# Side-chain swaps in a nanobody against an SRPBCC domain-containing protein

The target was an SRPBCC domain-containing protein from an unclassified Microbacterium.

Target sequence: MADNVARADIDVEASPEKVWDIITTHASDVNFGAAVESDWTPGSPIVWRGEWNGKSFEDRGEIIEVERPRRLVLTHYSPMSGAEDTPENRHRLTYELSERDSGTHIEFTQDGNASESARAESEKNWRQHLAAVKEQAES

Starting nanobody, numbered sequentially along the chain: QVQLVESGGGLVQAEGSLRLSCLVSGDIGILYILGWYRQAPGKQREFVARIASFGGTKYADSVRGRFTISKDNSKKTLYLQMGSLQPEDTAVYYCRLLSEDDYWGQGTQVTVSS

Folding the sequences together gives this model.
């Protein structure tokens, strides 16, 4: 049910504005080779495109909230999930950035995980995503 | 318990070629960035090349056009094909998994003689 929430967090030694731009404007640099396309406007689509073992994929979602540089909410759906693309079958992704003494703290959540096993796997993947954001911001 | 083990280093003449391999063991998931770094004596470790899960690659300017990074998902192996080698490429080459815990291999020596 909805209480299978994946959570990840990280501290980044960069300003919230710089971290924000990496997560949005430069999203393609921190999504493992997937191209990310969006105008980052509430109501607009977001699309992720990539390849795995020679087969292309295209995931999609919608931008829900944009409060630069503090809060970003969007949805995510993969046709490879096997479920129909309905609001109930989309994951809600939430980034919350807060200022720390020397940088930014990022909290991330993803809901809609069908099981504890799915939640744990999603959590591992999002920790990797946050690590990539940190590397990009601090290099 | 991720482990990275490099191999394929050695002594080679200028303009020669080598292929480095990095065997990845442990569960790294499906979302990862793997890379090659190198460190010459008395210098800072520097980026060489990286490849992400979905095939995106990046190269340092000093190696672009001469080196090729690739991976084989079924063999859990990262490769660096190095061509047109020059004495300046002499270094210990390291495999790296970019992650929250940041994993490095032990390194493999590449020596390019003039």
């Amino acid at each position: 049910m909805a209480d299978n929430v994946a959570r990840a967090d990280i501290d980044v030694e960069a300003s919230p504005e710089k971290v924000w731009d990496i997560i949005t404007t430069h999203a393609s640099d921190v999504n493992f080779g997937a191209a990310v396309e969006s105008d980052w406007t509430p109501g607009s689509p977001i699309v992720w495109r990539g390849e795995w073992n020679g087969k292309s994929f295209e995931d999609r979602g919608e931008i829900i909230e944009v409060e630069r540089p503090r809060r970003l909410v969007l949805t995510h759906y993969s046709p490879m999930s096997g479920a129909e693309d309905t609001p109930e079958n989309r994951h809600r992704l939430t980034y919350e950035l807060s200022e720390r003494d020397s940088g930014t703290h990022i909290e991330f959540t993803q809901d809609g995980n069908a099981s504890e096993s799915a939640r744990a796997e999603s959590e591992k993947n999002w920790r990797q995503h946050l690590a990539a954001v940190k590397e990009q911001a601090e290099s | 318990q991720v482990q990275l083990v490099e191999s394929g280093g050695g002594l080679v003449q200028a303009e020669g070629s080598l292929r480095l391999s990095c065997l990845v063991s442990g569960d790294i998931g499906i979302l990862y960035i793997l890379g090659w770094y190198r460190q010459a004596p008395g210098k800072q470790r520097e980026f060489v090349a990286r490849i992400a899960s979905f095939g995106g690659t990046k190269y340092a300017d000093s190696v672009r056009g001469r080196f090729t990074i690739s991976k084989d998902n079924s063999k859990k192996t990262l490769y660096l094909q190095m061509g047109s080698l020059q004495p300046e490429d002499t270094a210990v080459y390291y495999c790296r998994l970019l992650s929250e815990d940041d994993y490095w291999g032990q390194g493999t020596q590449v020596t390019v003689s003039s």

Every structure and effect described here was computed, not measured.

## Round 1

The binder swaps Ile30→Arg, Phe54→Leu and Leu98→Phe together gave a predicted gain over the starting design, and this variant became the template.

In CDR1, Ile30 had only grazed target Trp52 and Asn125, whereas the longer Arg30 lay against Trp52 and formed a salt bridge with Glu121. In CDR2, Leu54 kept most of the old ring's contacts, with target Phe32, Ala34, Trp52 and Phe57. Its backbone still hydrogen-bonded to that of Phe32 and now also to that of Glu51. In CDR3, Phe98 gave up a backbone hydrogen bond to target Gln128 but covered Phe32, Ala131 and Ala132 as well as Glu135. Any of the three swaps could have contributed.

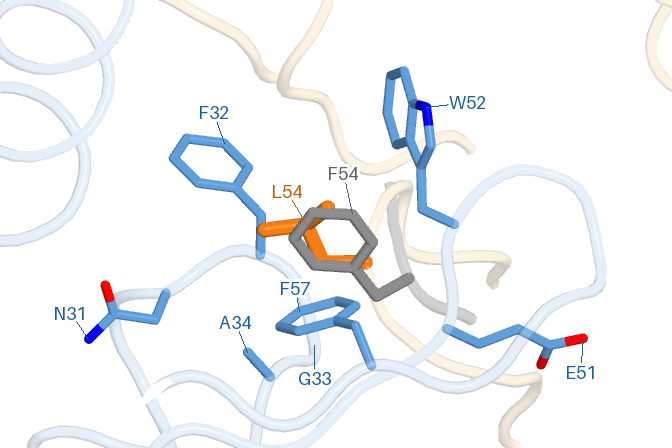
Phe54→Leu, with the old side chain in gray, the new one in orange, and target residues including Phe32, Trp52 and Phe57 in blue. The close-ups each come from a single predicted structure, whose polar contacts are dashed; only those that persist from model to model count as bonds in the text.

## Round 2

With Tyr32→His, Phe98→Asn and Glu100→Asn, the binder ranked far worse than the template.

No reliable bound pose emerged, so only the old contacts offered clues. Binder Phe98 had covered a largely nonpolar patch, probably a poor setting for a small amide. Glu100 had formed a salt bridge with target Arg127, which neutral asparagine could not reproduce. The binder's Tyr32, in CDR1, had hardly met the target.

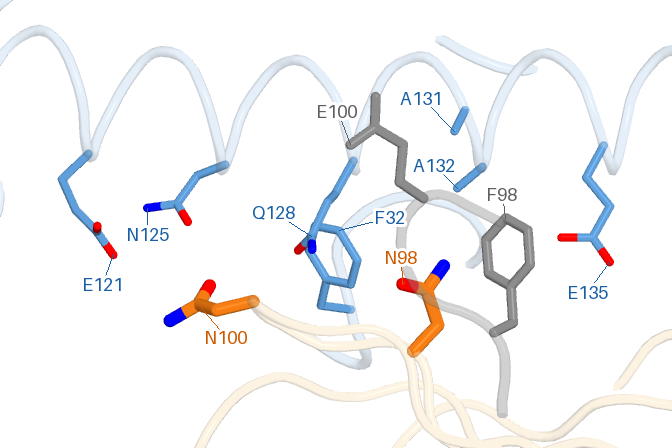
Phe98→Asn and Glu100→Asn, shown with target Phe32, Gln128, Ala131, Ala132 and Glu135.

## Round 3

A large predicted loss followed Tyr32→Val, Leu54→Gln and Asp102→Thr, and the template stayed as it was.

The variant could not be placed on the target with confidence. Binder Leu54 had nestled among target Phe32, Trp52 and Phe57, where a polar glutamine might be costly to bury. Replacing Asp102 in CDR3 removed a negative charge near target Glu135, but any relief from repulsion was not enough to rescue the combination.

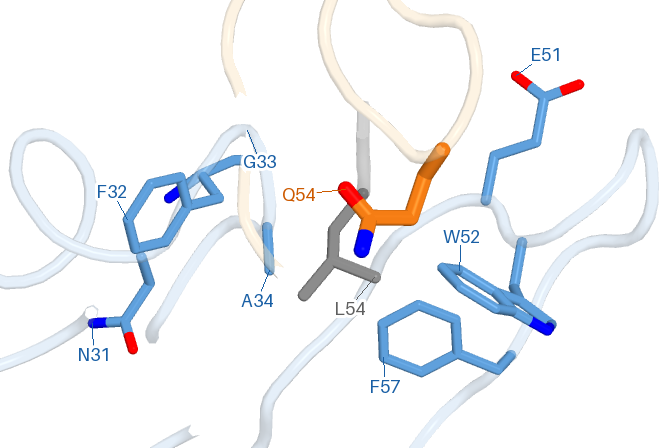
Leu54→Gln laid onto the template's pose, among target Phe32, Ala34, Trp52 and Phe57.

## Round 4

The single CDR2 swap Gly56→Arg made a poorer predicted binder and was not kept.

Gly56 had had no consistent contact with the target. The arginine reached target Gly33, as did binder Leu54, while Phe98 lost its contact with target Phe32. The new charge formed no salt bridge, so it may have disturbed the fit while offering little in return.

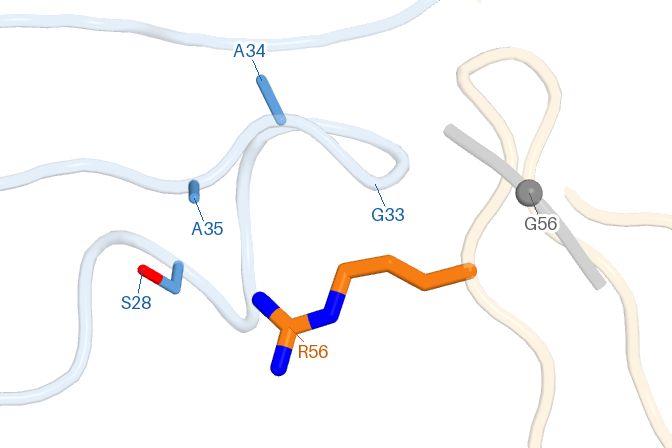
Gly56→Arg beside target Ser28, Gly33, Ala34 and Ala35.

## Round 5

Phe98→Leu restored the starting residue, and the binder was predicted to bind far more weakly.

Leucine held on to target Glu135 alone, losing Phe32, Ala131 and Ala132. This swap isolated one of the changes from round 1 and showed that the ring mattered in this template. Alanines leave a shallow surface on a helix, which a broad, flat ring probably covered better than a shorter, branched chain. Phe98 stayed.

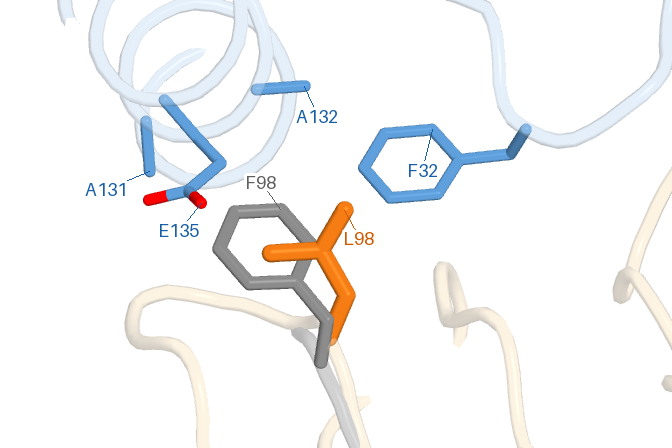
Phe98→Leu facing target Phe32, Ala131, Ala132 and Glu135.

## Round 6

Tyr32→Phe left the binder's ranking about the same, so the template kept its tyrosine.

Either ring merely brushed target Phe32. The two side chains differ only by a hydroxyl group, which appeared to contribute little here.

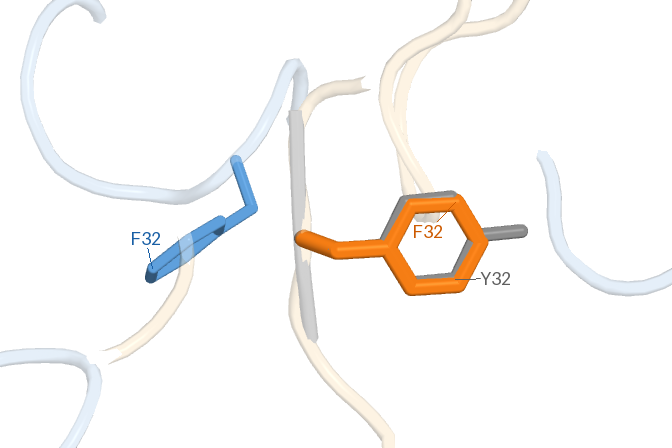
Binder Tyr32→Phe next to target Phe32.

## Round 7

The design carrying Tyr32→Ile, Leu54→Phe and Phe98→Tyr was expected to be a much weaker binder, and it was set aside.

Ile32 picked up a contact with target Gln128. Phe54 occupied the same site as leucine but lacked the backbone hydrogen bond to target Glu51. Tyr98 made no lasting contact, perhaps because its hydroxyl suited the nonpolar patch poorly. In CDR1, Arg30 lost its salt bridge with target Glu121, and the Leu31 backbone switched its hydrogen bond from target Gln128 to Asn125. The loss could not be traced to one swap.

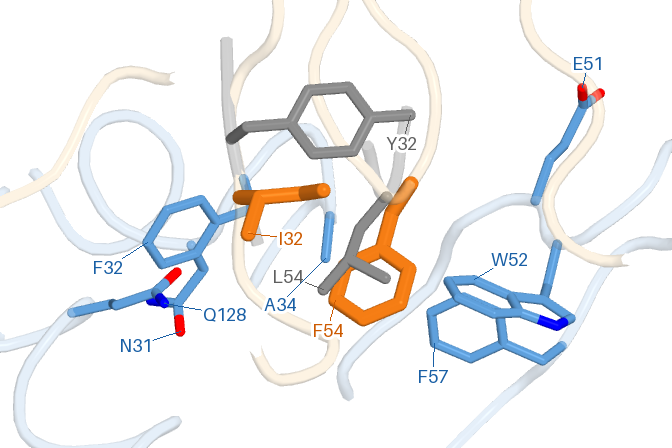
Leu54→Phe and Tyr32→Ile with target Phe32, Glu51, Trp52, Phe57 and Gln128.

## Round 8

Ser99→Ile, in CDR3, brought a large predicted gain and entered the template.

Serine had only skimmed target Phe32, Gln128 and Ala131. With isoleucine, the backbone at this position hydrogen-bonded to Gln128. Meanwhile binder Arg30 lost its salt bridge with target Glu121, and Leu31 stopped packing against Gln128. These contacts did not fully explain so large an effect. Isoleucine branches close to the backbone and restricts its motion, so it may have held the loop in a favorable shape.

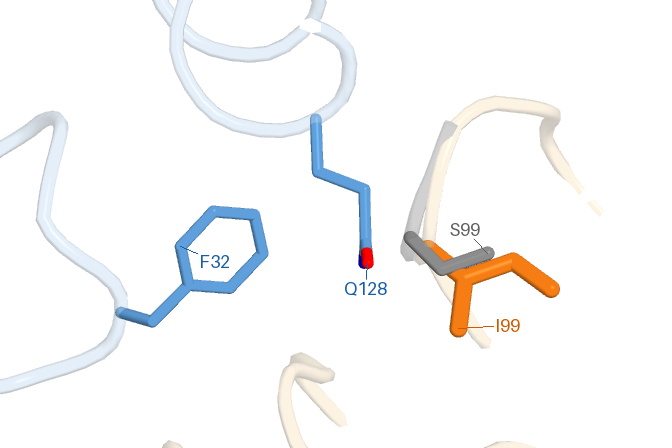
Ser99→Ile near target Phe32 and Gln128.

## Round 9

Combining Leu31→Trp, Ile33→Val and Ser53→Ile produced a far poorer predicted binder, and none of them was carried forward.

Its position on the target was uncertain. In the template, binder Leu31 and Ile33 had both pressed against target Phe32, so tryptophan may have crowded that ring while valine left a gap. Ser53 had been only in light contact with target Phe32, Glu51 and Trp52, and its site might not have had room for isoleucine.

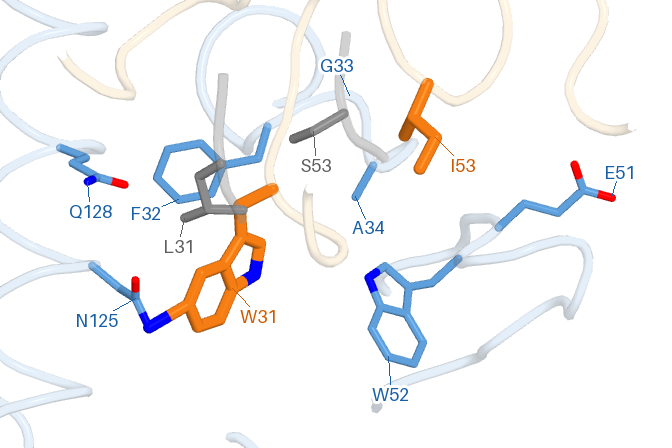
Leu31→Trp and Ser53→Ile with target Phe32, Glu51, Trp52, Asn125 and Gln128.

## Round 10

After Arg30→Lys, Tyr32→Leu and Gly56→Asp, the design ranked far worse, leaving the template unchanged.

There was no trustworthy complex to inspect. Binder Arg30 had rested on target Trp52, and lysine lacks the flat guanidinium group that suits an aromatic face. Tyr32 and Gly56 had made little or no contact, so those swaps may have acted through loop shape or, for aspartate, through added negative charge near an acidic target surface.

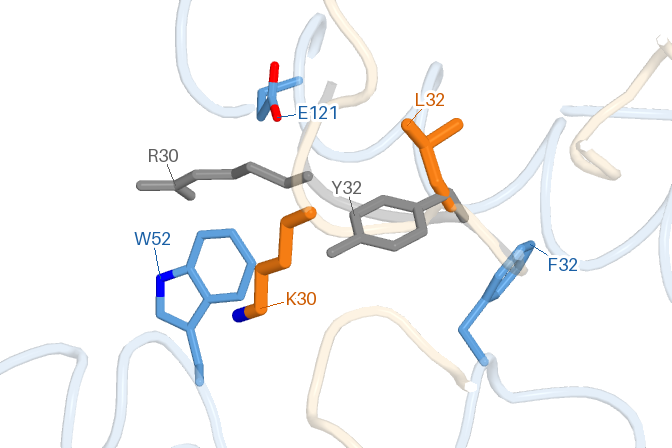
Arg30→Lys and Tyr32→Leu laid onto the template's pose, with target Phe32, Trp52 and Glu121.

## Round 11

With three adjacent CDR2 swaps, Gly56→Arg, Thr57→Ile and Lys58→Glu, the binder was predicted to bind more tightly. All three passed into the template.

Binder Lys58 had formed a salt bridge with target Asp29. Arg56 took over that partner, hydrogen-bonded to the backbone of target Ser28 and lay against Gly33. Glu58 had no stable target contact, nor did either residue at position 57.

Arg56 alone had ranked worse in round 4. Removing Lys58 may have freed Asp29 for the arginine and eased repulsion between two nearby positive charges. However, Ile57 and Ile99 were also new since that round, so the cause was not isolated.

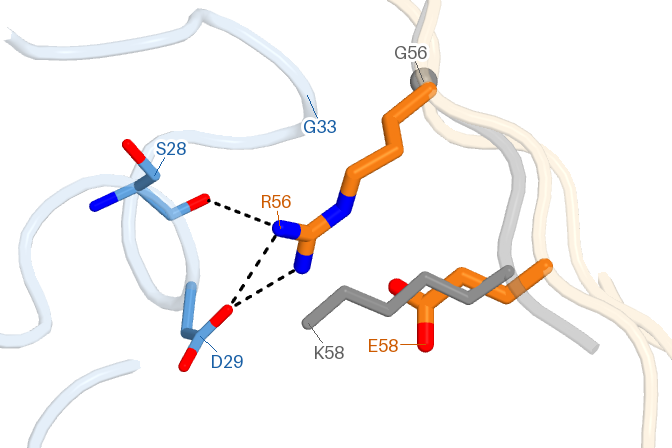
Gly56→Arg and Lys58→Glu beside target Ser28, Asp29 and Gly33.

## Round 12

Ile99→Val led to a predicted loss, and isoleucine was retained.

The backbone hydrogen bond to target Gln128 disappeared, leaving only glancing contacts with Gln128 and Phe32, much as with serine. Valine also branches near the backbone, so branching alone could not account for round 8. The extra bulk of isoleucine probably helped to position the loop.

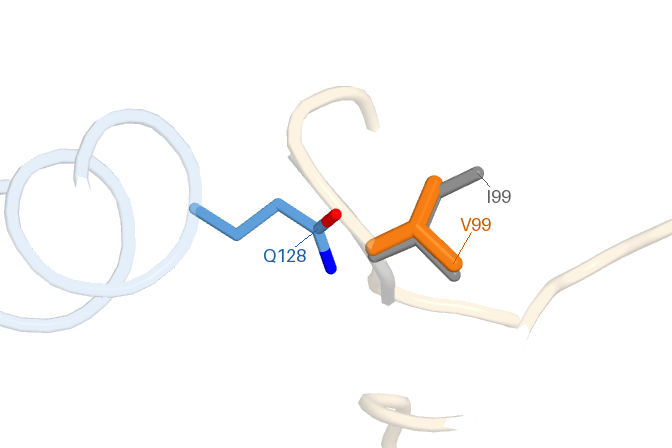
Ile99→Val alongside target Gln128.

## Round 13

Leu31→Ile, Ser53→Asn and Phe98→Ile yielded a design expected to be a far weaker binder, which was dropped.

The prediction settled on no dependable pose. Losing the ring that had covered target Phe32, Ala131 and Ala132 was a plausible cause, given round 5. Isoleucine at binder position 31 may also have fitted differently against target Phe32 and Asn125, while the part played by position 53 remained unclear.

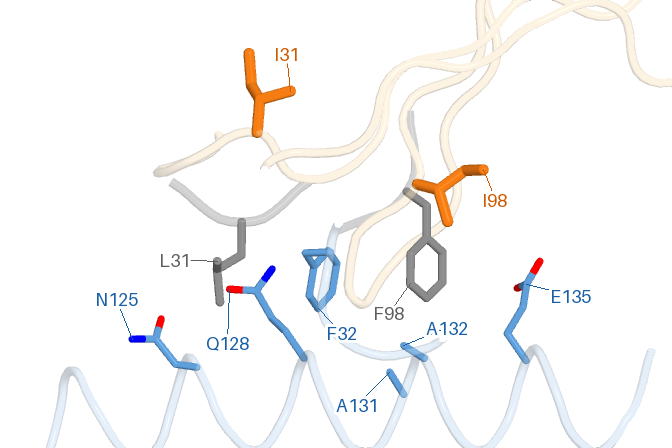
Phe98→Ile and Leu31→Ile laid onto the template's pose, with target Phe32, Asn125, Gln128, Ala131, Ala132 and Glu135.

## Round 14

The swaps Leu31→Lys, Ala52→Ser and Arg56→Lys caused a large predicted loss and were not adopted.

Again the bound arrangement was uncertain. Binder Leu31 and Ala52 had both contacted target Phe32, so two nonpolar neighbors of that ring became charged or polar. Lys56 kept the positive charge but may have been less able than arginine to engage target Asp29 and Ser28 at once.

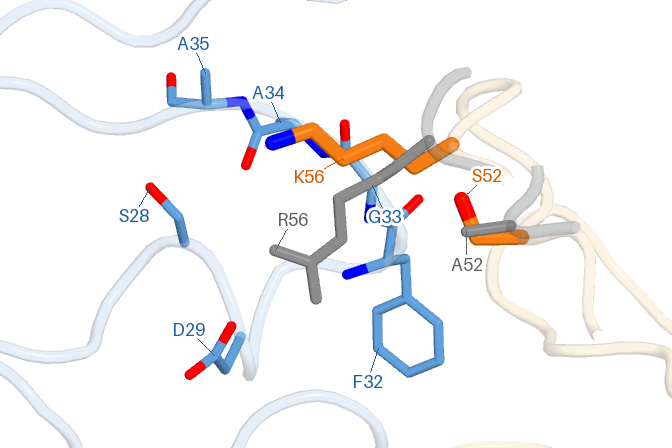
Arg56→Lys and Ala52→Ser laid onto the template's pose, near target Ser28, Asp29, Phe32 and Gly33.

## Round 15

The variant with Arg30→Asp, Leu31→Tyr and Phe98→Leu ranked far worse, and the template stood.

Asp30 still touched target Trp52 but could not make the salt bridge with Glu121, which Arg30 had regained in this template. Tyr31 reproduced the contacts of leucine. Leu98 had no persistent target contact, and neighboring Ile99 lost its hydrogen bond to target Gln128, suggesting that CDR3 had loosened. Binder Asp27 gained a salt bridge with target Lys124, and framework Asn73 a hydrogen bond to target Asn53, but these did not compensate.

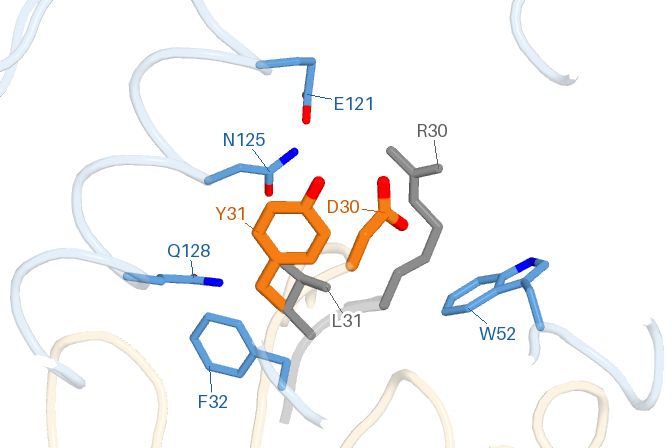
Leu31→Tyr and Arg30→Asp with target Phe32, Trp52, Glu121, Asn125 and Gln128.

## Round 16

Predicted binding was essentially unchanged by Glu100→Asp, and the template kept glutamate.

Although binder Glu100 had paired with target Arg127 in earlier designs, by now it only brushed Arg127, Gln128 and Ala131. Aspartate grazed the latter two. Shortening the side chain probably cost little because there was little contact to lose.

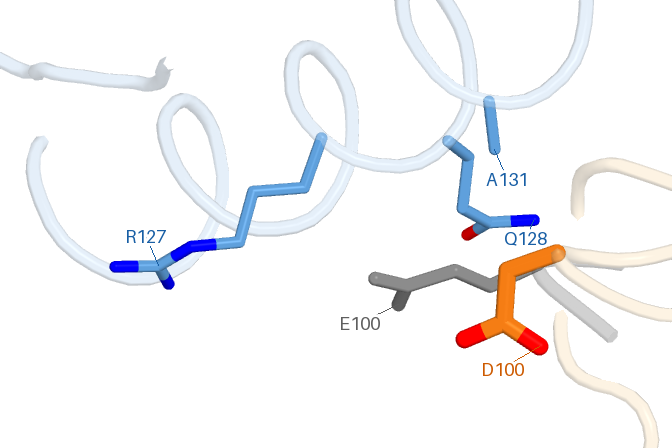
Glu100→Asp near target Arg127, Gln128 and Ala131.

## Round 17

Arg30→Trp, Leu31→Asp and Glu100→Phe made a much poorer predicted binder and were discarded.

No convincing pose was found. Tryptophan could not replace the salt bridge from binder Arg30 to target Glu121, and aspartate put a charge where Leu31 had met target Phe32. Either might have hurt. The faint contacts of Glu100 said little about the effect of a ring there.

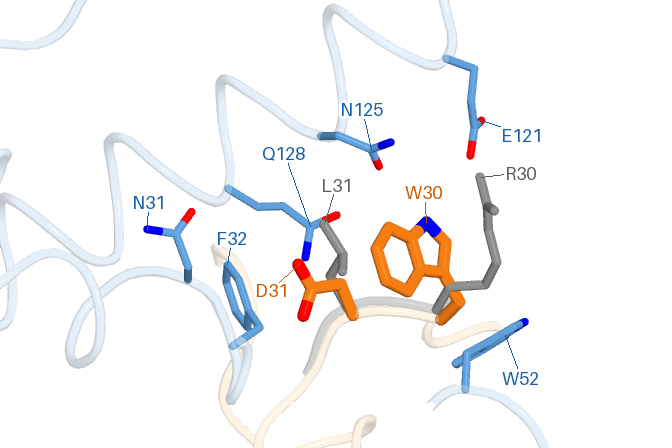
Leu31→Asp and Arg30→Trp laid onto the template's pose, with target Phe32, Trp52, Glu121 and Asn125.

## Round 18

With Tyr32→Asn alone, the binder was predicted to bind far more weakly, so tyrosine stayed.

Both residues made only marginal contact with target Phe32, so the contacts did not explain the loss. Since phenylalanine had been tolerated in round 6, an aromatic ring here may have supported the binder's own loops. The losses with histidine, valine, isoleucine and leucine were compatible with a need for a large, nonpolar ring, though each came with other swaps.

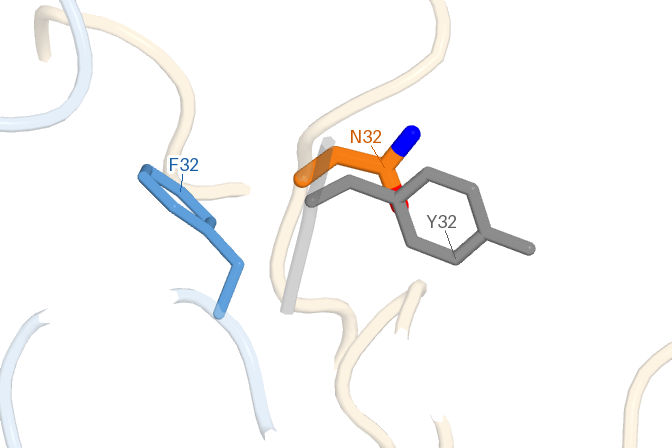
Binder Tyr32→Asn beside target Phe32.

## The final design

The template from round 11 was the best design overall. It ranked far better than the start, with a confidently predicted interface, and carried Ile30→Arg, Phe54→Leu, Gly56→Arg, Thr57→Ile, Lys58→Glu, Leu98→Phe and Ser99→Ile.

Final sequence: QVQLVESGGGLVQAEGSLRLSCLVSGDIGRLYILGWYRQAPGKQREFVARIASLGRIEYADSVRGRFTISKDNSKKTLYLQMGSLQPEDTAVYYCRLFIEDDYWGQGTQVTVSS

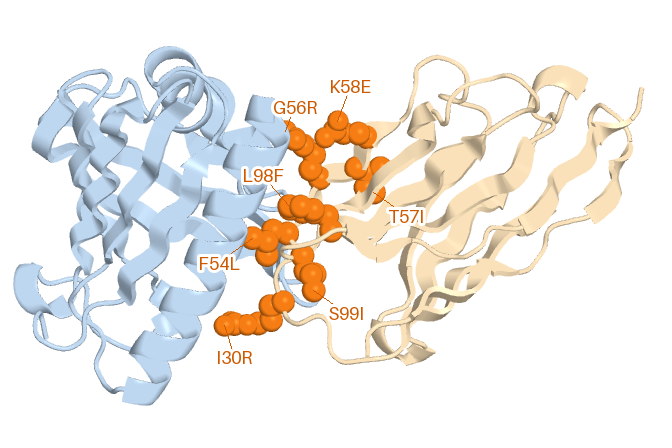
The whole final complex, with the target in pale blue, the binder in pale orange and side chains that differ from the start as orange spheres.

## What the predictions favored

The predictions favored a nonpolar collar around target Phe32, built from binder Leu31, Ile33, Ala52, Leu54 and Phe98, with Leu54 also reaching target Trp52 and Phe57. Single swaps gave the firmest guidance: phenylalanine at binder position 98 to cover target Ala131 and Ala132, isoleucine at 99 with its backbone bonded to target Gln128, and tyrosine or phenylalanine at 32 despite its scant contact.

Around this core, the best design met acidic target residues with arginines: Arg30 with Glu121, Arg56 with Asp29, and the unvaried Arg96 with Glu135. Arg56 was favored only in the company of Ile57, Glu58 and Ile99. Binder position 100 accepted either acidic residue.

The clearest things to avoid in the binder were leucine at 98, serine or valine at 99, and asparagine at 32. Polar, charged or oversized side chains in the collar were also disfavored, although that evidence came only from combined swaps.